# Fitting a nanobody to a sulfur carrier protein

How does a binder cover a greasy surface while satisfying the polar groups around it? That is the problem posed by this site on the molybdopterin synthase sulfur carrier subunit from Marinagarivorans. Its strands display aromatic and aliphatic side chains, while nearby loops and a glycine-tipped tail offer backbone groups that need hydrogen bonds, from water or from a partner.

Target sequence: MSSIKLCFFAALSESLGVRDENYPLDSTISLDALKKALTQRGQHWQALADPSILCAINQEMAAGNPDINPNDEVAFFPPVTGG

Starting nanobody: DVQLVESGGGLVQAGGSLRLSCAASGFTYNDPLDYWGRQAPGKGREWVSGIMYDGSFAAYASSVKGRFTISRDNAKNTLYLQMNNLKPEDTALYYCVKSVTVYDESGNDYHDVAYWGQGTQVTVSS

Predicted structure:
Amino acid sequence: MSSIKLCFFAALSESLGVRDENYPLDSTISLDALKKALTQRGQHWQALADPSILCAINQEMAAGNPDINPNDEVAFFPPVTGG
Amino acid sequence: DVQLVESGGGLVQAGGSLRLSCAASGFTYNDPLDYWGRQAPGKGREWVSGIMYDGSFAAYASSVKGRFTISRDNAKNTLYLQMNNLKPEDTALYYCVKSVTVYDESGNDYHDVAYWGQGTQVTVSS
Repeated sequence: MSSIKLCFFAALSESLGVRDENYPLDSTISLDALKKALTQRGQHWQALADPSILCAINQEMAAGNPDINPNDEVAFFPPVTGG
Repeated sequence: DVQLVESGGGLVQAGGSLRLSCAASGFTYNDPLDYWGRQAPGKGREWVSGIMYDGSFAAYASSVKGRFTISRDNAKNTLYLQMNNLKPEDTALYYCVKSVTVYDESGNDYHDVAYWGQGTQVTVSS
């Protein structure tokens, strides 16, 4: 069974109550699709819907809406600028 | 109070290396994001690299991946950025950022408060 590793940084990890997890994934999905699936878990997951949330795939900052493949690592960060 | 002090910047020739440090104090039980950003003259802020507080995962901007290495020493509460094979386009003011989760008085909402230092200048000559 294939999966991706999800990592949540700083305030995201605090609000979600999880720092990382293995997420089952057998085929390619888009980053937007992953975010939508995660936000449907519950109200506190809505933080990921904020367009200012940064994302890295395989330790590299993502631009736009890239594909996510099985065995990727996906990390979510709060935005660079506060406030 | 959270305080961030960056050091280690300077003038270096292309191909050279620098090691930046960010000493942090005043944070408590939160697991704040530790990352480096930079701002080149006349440009907006750019996220450079971030690391989990336990060091289990790090991420990099595509422009620096393979050349920069982020690390931290939790006993000293210090964040590091090892910069190798520097290029003139790496010239910027480098700053560290910590995000701290703050709950409102009712306890219903979260919001981030970001702290950053004044930065340390890195100048890479060709």

All structures and binding effects here are computed rather than measured. Residues are numbered sequentially along each chain, without an antibody numbering scheme.

At the start, binder L33 and F57 lie against target F9, binder Y35 meets target V80, and framework W47 spans target L54, M61, F77 and V80. Each variant is built on, and compared with, the best design so far, called the parent.

## I51→L

What happens when a methyl branch moves along a CDR2 side chain? Predicted binding is about unchanged. Binder I51 only grazes target F9, and leucine makes no lasting target contact, so little seems to be at stake here. The starting design remains the parent.

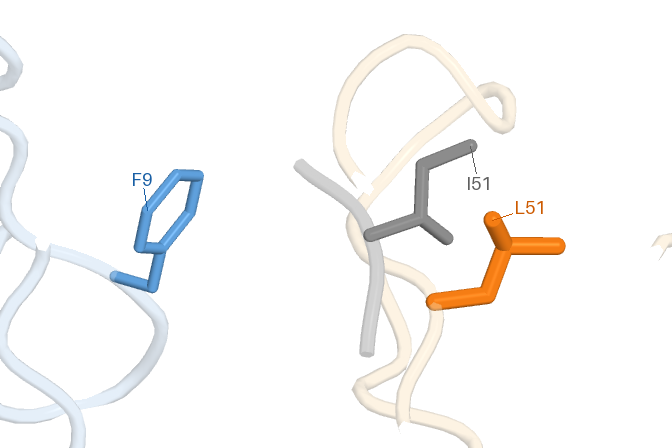
I51→L near target F9, with the old side chain gray, the new one orange and target residues blue. Throughout, dashed lines are the polar contacts of just the one model drawn; the description keeps to bonds found in a majority of the models.

## L33→M

How does an unbranched chain fare in CDR1? It is predicted to strengthen binding, and this variant becomes the parent. Leucine rests on target F9, A10 and F77, whereas methionine keeps just the aromatic partners. Its flexible, sulfur-containing chain may fit those rings better, although the contacts alone do not explain the gain.

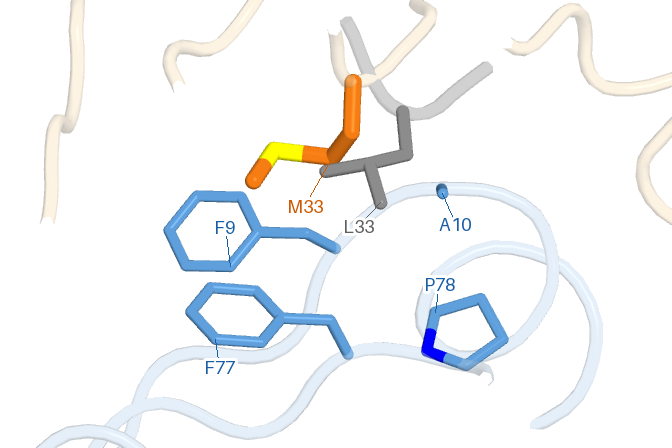
L33→M beside target F9, A10, F77 and P78.

## V113→Y

What does a large aromatic side chain do at this CDR3 position? The variant comes out behind in the prediction and is dropped. Valine has no steady partner on the target, while tyrosine reaches the target's terminal G83. A glycine at the end of a chain offers little surface, perhaps too little to repay accommodating the ring.

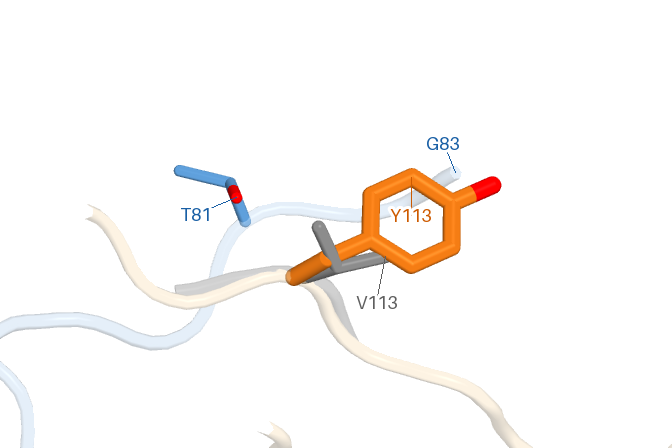
V113→Y near target T81 and G83.

## F57→M

Can methionine stand in for a CDR2 phenylalanine? The replacement is predicted to weaken binding, so F57 stays. In the parent, the ring lies across target F9, A75 and F77. Methionine keeps F9 and A75 but loses F77, suggesting that a flat ring covers these strands better than a narrow chain.

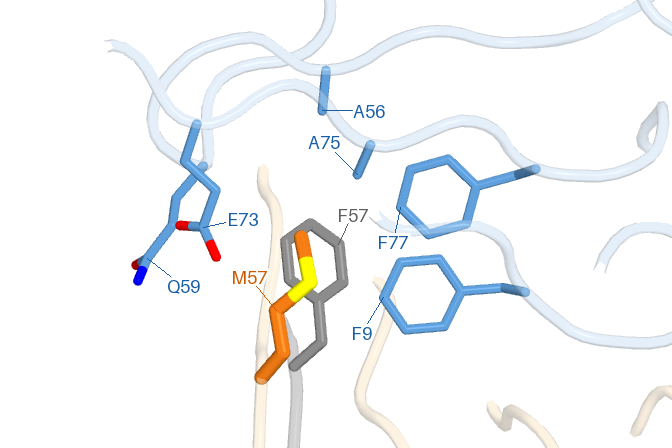
F57→M among target F9, A56, Q59, E73, A75 and F77.

## S56→F + D112→N

What if CDR2 gains a ring while CDR3 loses a charge? The pair is predicted to destabilize the complex greatly and is discarded. In the parent, S56 has no steady target contact, while D112 rests against target A11 and hydrogen-bonds to its backbone. The variant cannot be placed reliably on the target, so its contacts are unknown and neither replacement can be singled out.

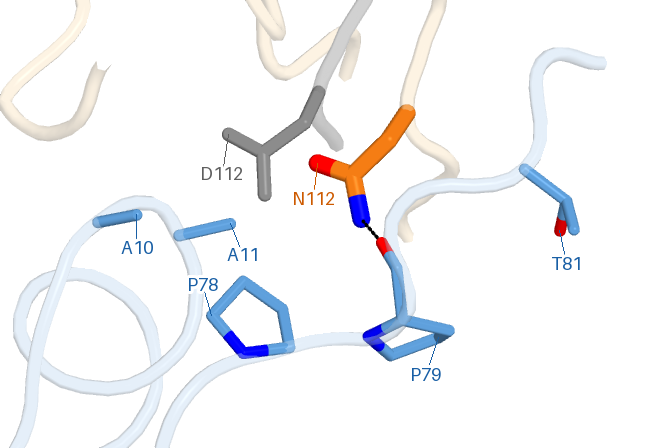
D112→N with target A10, A11, P78, P79 and T81.

## M52→N + A114→S

How does the interface take two more polar side chains? Together they are predicted to boost binding greatly, and both enter the parent. Binder N52 lies against target F9, as methionine does, and S114 merely brushes target T81, as alanine does. These contacts explain neither the size of the gain nor which replacement supplies it.

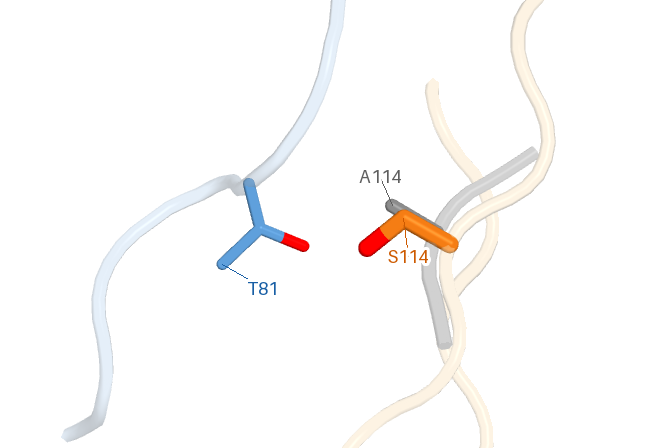
A114→S beside target T81.

## Y35→N + S114→F

Does it matter if CDR1 gives up a ring and CDR3 acquires one? This variant comes out far behind in the prediction, and the parent stands. Binder N35 still touches target V80, as tyrosine does, and position 114 goes from brushing target T81 to resting on V80.

Binder S62 gains a hydrogen bond to target E60, but framework W116 loses its packing against target V80 and T81 and its hydrogen bond to the T81 backbone. That looser hold on the tail may be the cost, and either replacement could cause it.

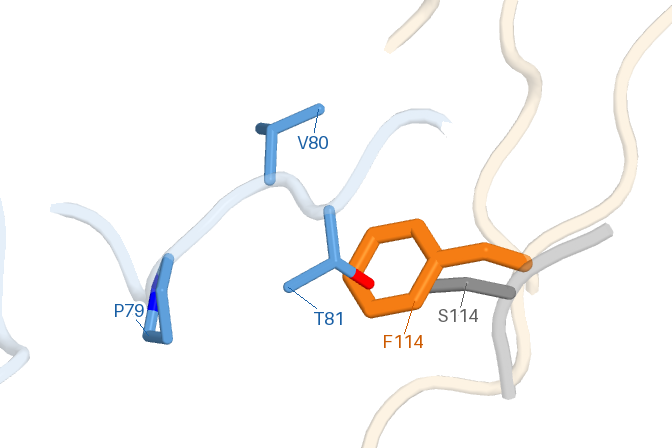
S114→F near target P79, V80 and T81.

## M33→L + S99→G

What follows when leucine returns alongside a glycine in CDR3? The combination is predicted to diminish binding sharply and is not kept. Binder L33 holds target F77 but loses F9, and binder V97 leaves target V80. Neither serine nor glycine at 99 has a steady target contact, though glycine could loosen the loop and so share the blame.

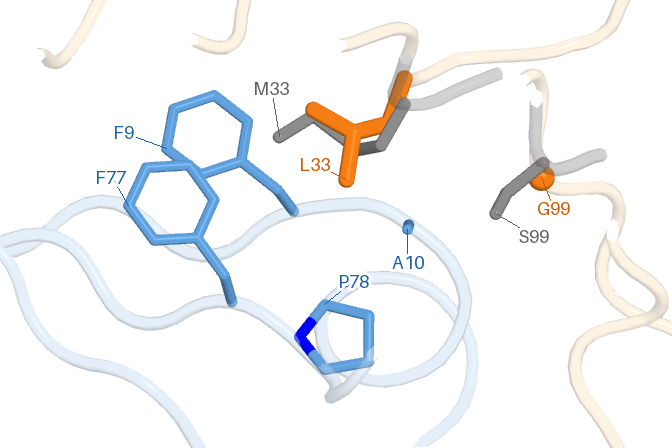
M33→L + S99→G with target F9, A10, F77 and P78.

## M33→Q

Will an amide of similar length serve in place of methionine? It is predicted to weaken binding severely, so M33 remains. Methionine sits against target F9 and F77, while glutamine only skims A10, F77 and P78. Binder F57 picks up target E73, but binder V97 loses target V80. The likely lesson is that length is not enough, because an amide is costly to take out of water beside these rings.

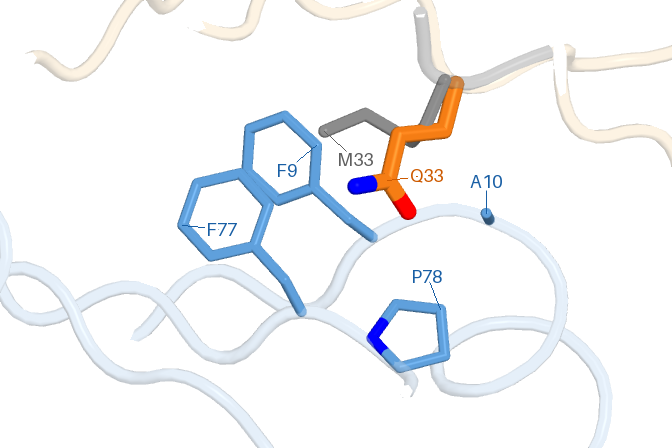
M33→Q beside target F9, A10, F77 and P78.

## D31→Q + Y35→L

How does CDR1 do with an acid neutralized and a ring made aliphatic? In the prediction it comes out far behind, leaving the parent in place. Position 31 has no lasting target contact either way, while position 35 trades target V80 for L54.

Binder F57 gains target Q59, but binder M33 loses target F9, V97 loses target V80, and T101 loses its hydrogen bond to the target A11 backbone. Such scattered losses suggest a shift in how the nanobody sits, which cannot be assigned to one replacement.

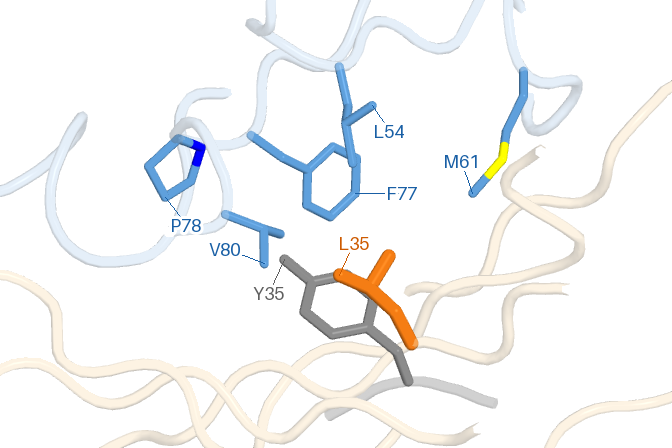
Y35→L among target L54, M61, F77, P78 and V80.

## M33→L + D109→T

What about leucine at 33 paired with threonine at 109? This is predicted to destabilize the complex, and neither is carried forward. Here leucine keeps methionine's partners, target F9 and F77. Binder D109, however, hydrogen-bonds to target S15, and threonine finds no steady contact. The missing bond is a plausible cost, though leucine may contribute too, given methionine's earlier advantage.

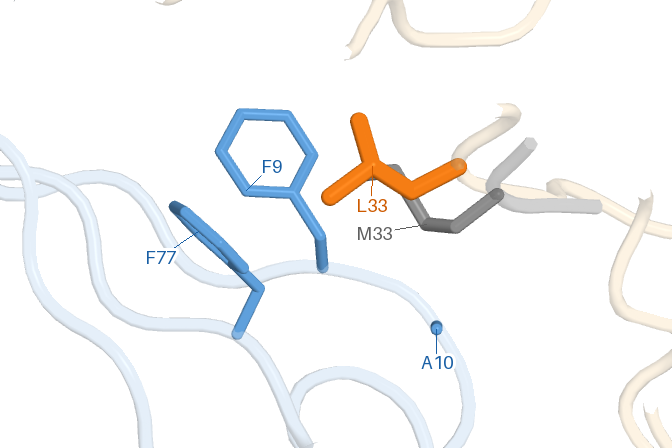
M33→L beside target F9, A10 and F77.

## Y35→W

What does a larger ring system do at position 35? Tryptophan is predicted to stabilize the complex and joins the parent. Where tyrosine rests on target V80 alone, the indole spans L54, M61, F77 and V80, and binder F57 also gains target Q59. The broad face probably helps by covering the hydrophobic surface between the target's strands and its tail.

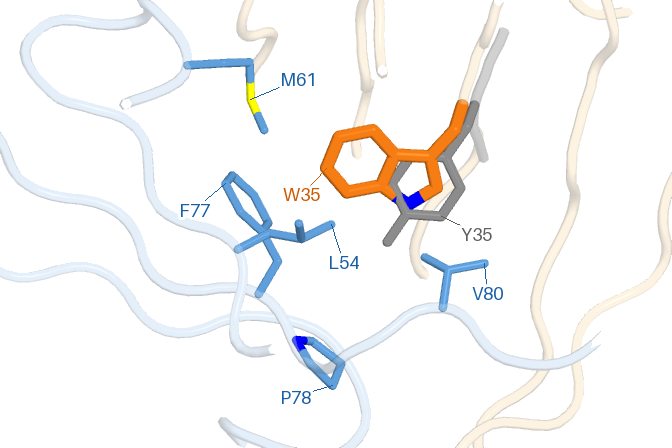
Y35→W among target L54, M61, F77, P78 and V80.

## F57→M with W35 present

Does methionine at 57 behave differently in this parent? Again it is predicted to diminish binding, and it is set aside. This time it keeps target F9, Q59 and F77 but misses A75, while binder P32 loses target A10. New contacts elsewhere, including a hydrogen bond from binder S114 to the target T81 backbone, do not compensate. In both settings, methionine seems unable to cover everything the ring covers.

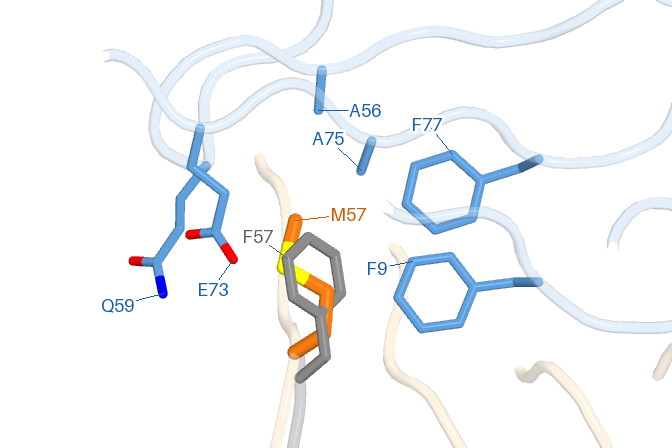
F57→M with target F9, A56, Q59, E73, A75 and F77.

## P32→D + F57→Y

What comes of exchanging a proline for an acid and adding a hydroxyl to the ring at 57? The variant comes out ahead in the prediction and becomes the parent. Binder D32 rests on target A10 as proline does, and Y57 retains target F9, Q59, A75 and F77. Binder T101 newly reaches target A10, but this comparison cannot divide the credit between the replacements.

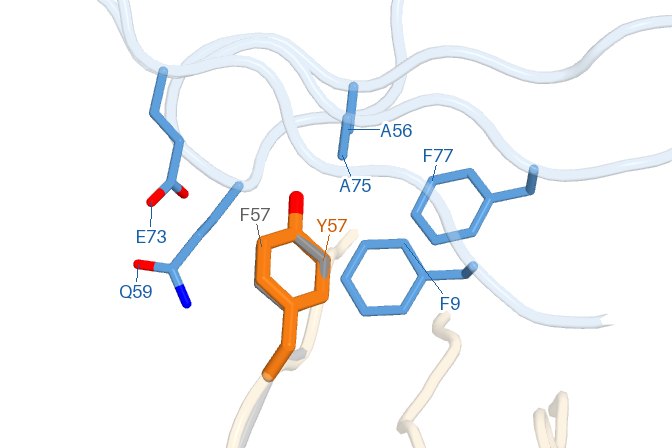
F57→Y among target F9, A56, Q59, E73, A75 and F77.

## Y53→V

Does the tyrosine at 53 in CDR2 matter? Valine leaves predicted binding about level, and the parent keeps Y53. Although this tyrosine hydrogen-bonds to target R19 in the starting design, it has no steady target contact in the current parent. Valine has none either, which fits the neutral result.

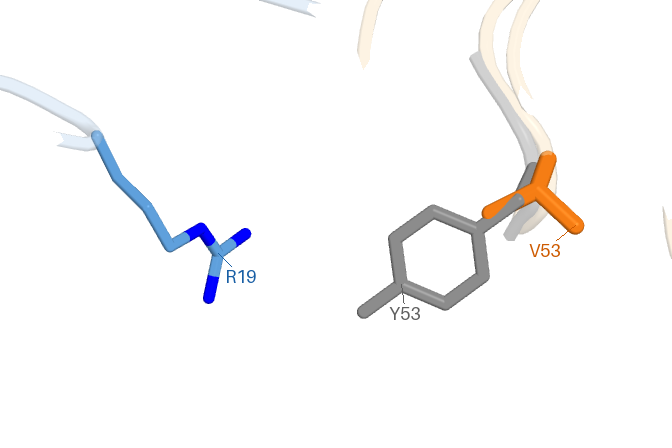
Y53→V near target R19.

## Y57→F

What if the hydroxyl at 57 comes off while D32 stays? Removing it is predicted to weaken binding, so Y57 is retained. Phenylalanine still covers target F9, A75 and F77 but loses Q59. This variant isolates a contribution from tyrosine, whose hydroxyl may suit the polar rim of the patch. Phenylalanine does reach Q59 in some earlier designs, so that contact is probably only part of the explanation.

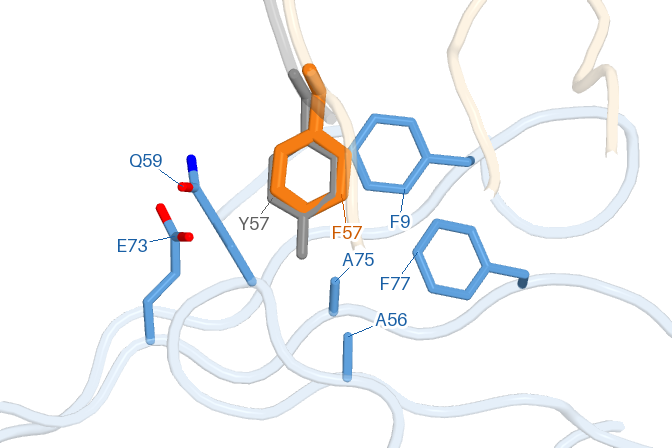
Y57→F with target F9, A56, Q59, E73, A75 and F77.

## D32→I + T101→M

How do two hydrophobic replacements fare near the target's helix? They are predicted to diminish binding greatly, and the parent is unchanged. Isoleucine loses aspartate's contact with target A10. Methionine keeps target A11 and E14, but gives up threonine's contact with A10 and its hydrogen bond to the A11 backbone.

Binder A58 also loses its hydrogen bond to target Q59, and D112 its packing against target A11. Gains at target M61 and T81 do not make up for this. The region appears to prefer small polar residues, though the two effects cannot be separated.

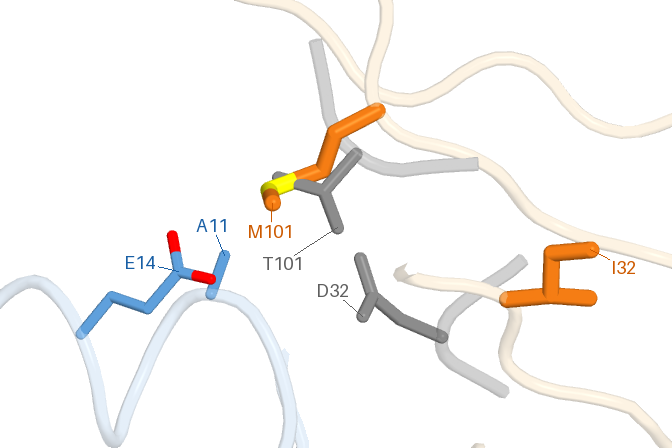
D32→I + T101→M near target A11 and E14, with the old binder laid onto the new pose.

## V97→L + S114→G

What happens near the tail when one side chain grows and another disappears? The pair is predicted to destabilize the complex and is not adopted. In the parent, both positions touch the target only lightly. Now L97 settles on target V80, and G114 forms backbone hydrogen bonds with target T81 and G83. But binder W116 loses target V80, G83 and its hydrogen bond to the T81 backbone, so the new contacts may be worth less than those they displace.

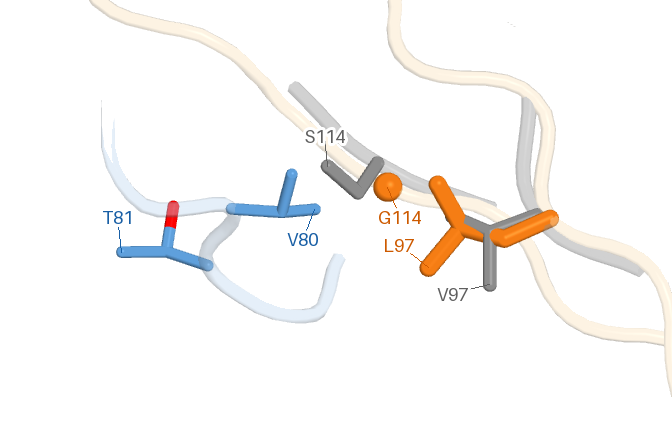
V97→L + S114→G beside target V80 and T81.

## P32→D + L33→M + Y35→W + M52→N + F57→Y + A114→S

The best design overall carries these six replacements. It comes out far ahead of the starting nanobody in the prediction, and its interface is modelled with confidence.

Final sequence: DVQLVESGGGLVQAGGSLRLSCAASGFTYNDDMDWWGRQAPGKGREWVSGINYDGSYAAYASSVKGRFTISRDNAKNTLYLQMNNLKPEDTALYYCVKSVTVYDESGNDYHDVSYWGQGTQVTVSS

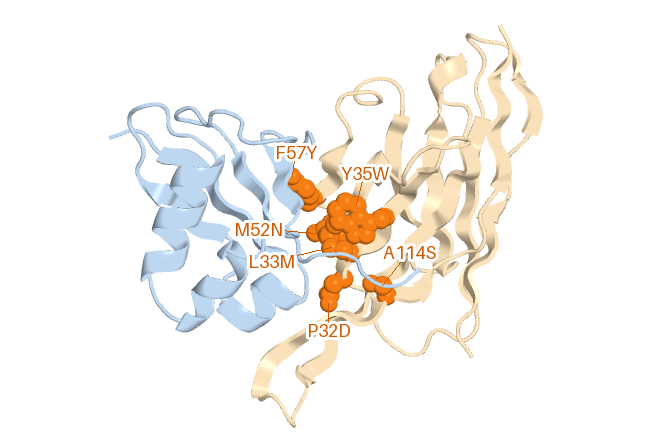
The final complex, with the target pale blue, the binder pale orange and side chains that differ from the start as orange spheres.

So what does this target want from a binder? At the hydrophobic center, the predictions favor methionine at binder position 33 against target F9 and F77, tryptophan at 35 across target L54, M61, F77 and V80, and a ring at 57, preferably tyrosine. They also favor binder N52 and S114, introduced only as a pair.

Around that center, they favor keeping the hydrogen bonds: binder T101 and D112 to the target A11 backbone, D109 to target S15, and W116 to the target T81 backbone. The evidence for these comes from paired replacements and is less direct. Framework Y60 and K65 also bond to the target backbone between N58 and M61, though neither is varied.

The predictions disfavor glutamine or leucine at 33, methionine at 57 and tyrosine at 113, along with combinations that shrink position 35 or win new contacts on the target's tail at the expense of binder W116.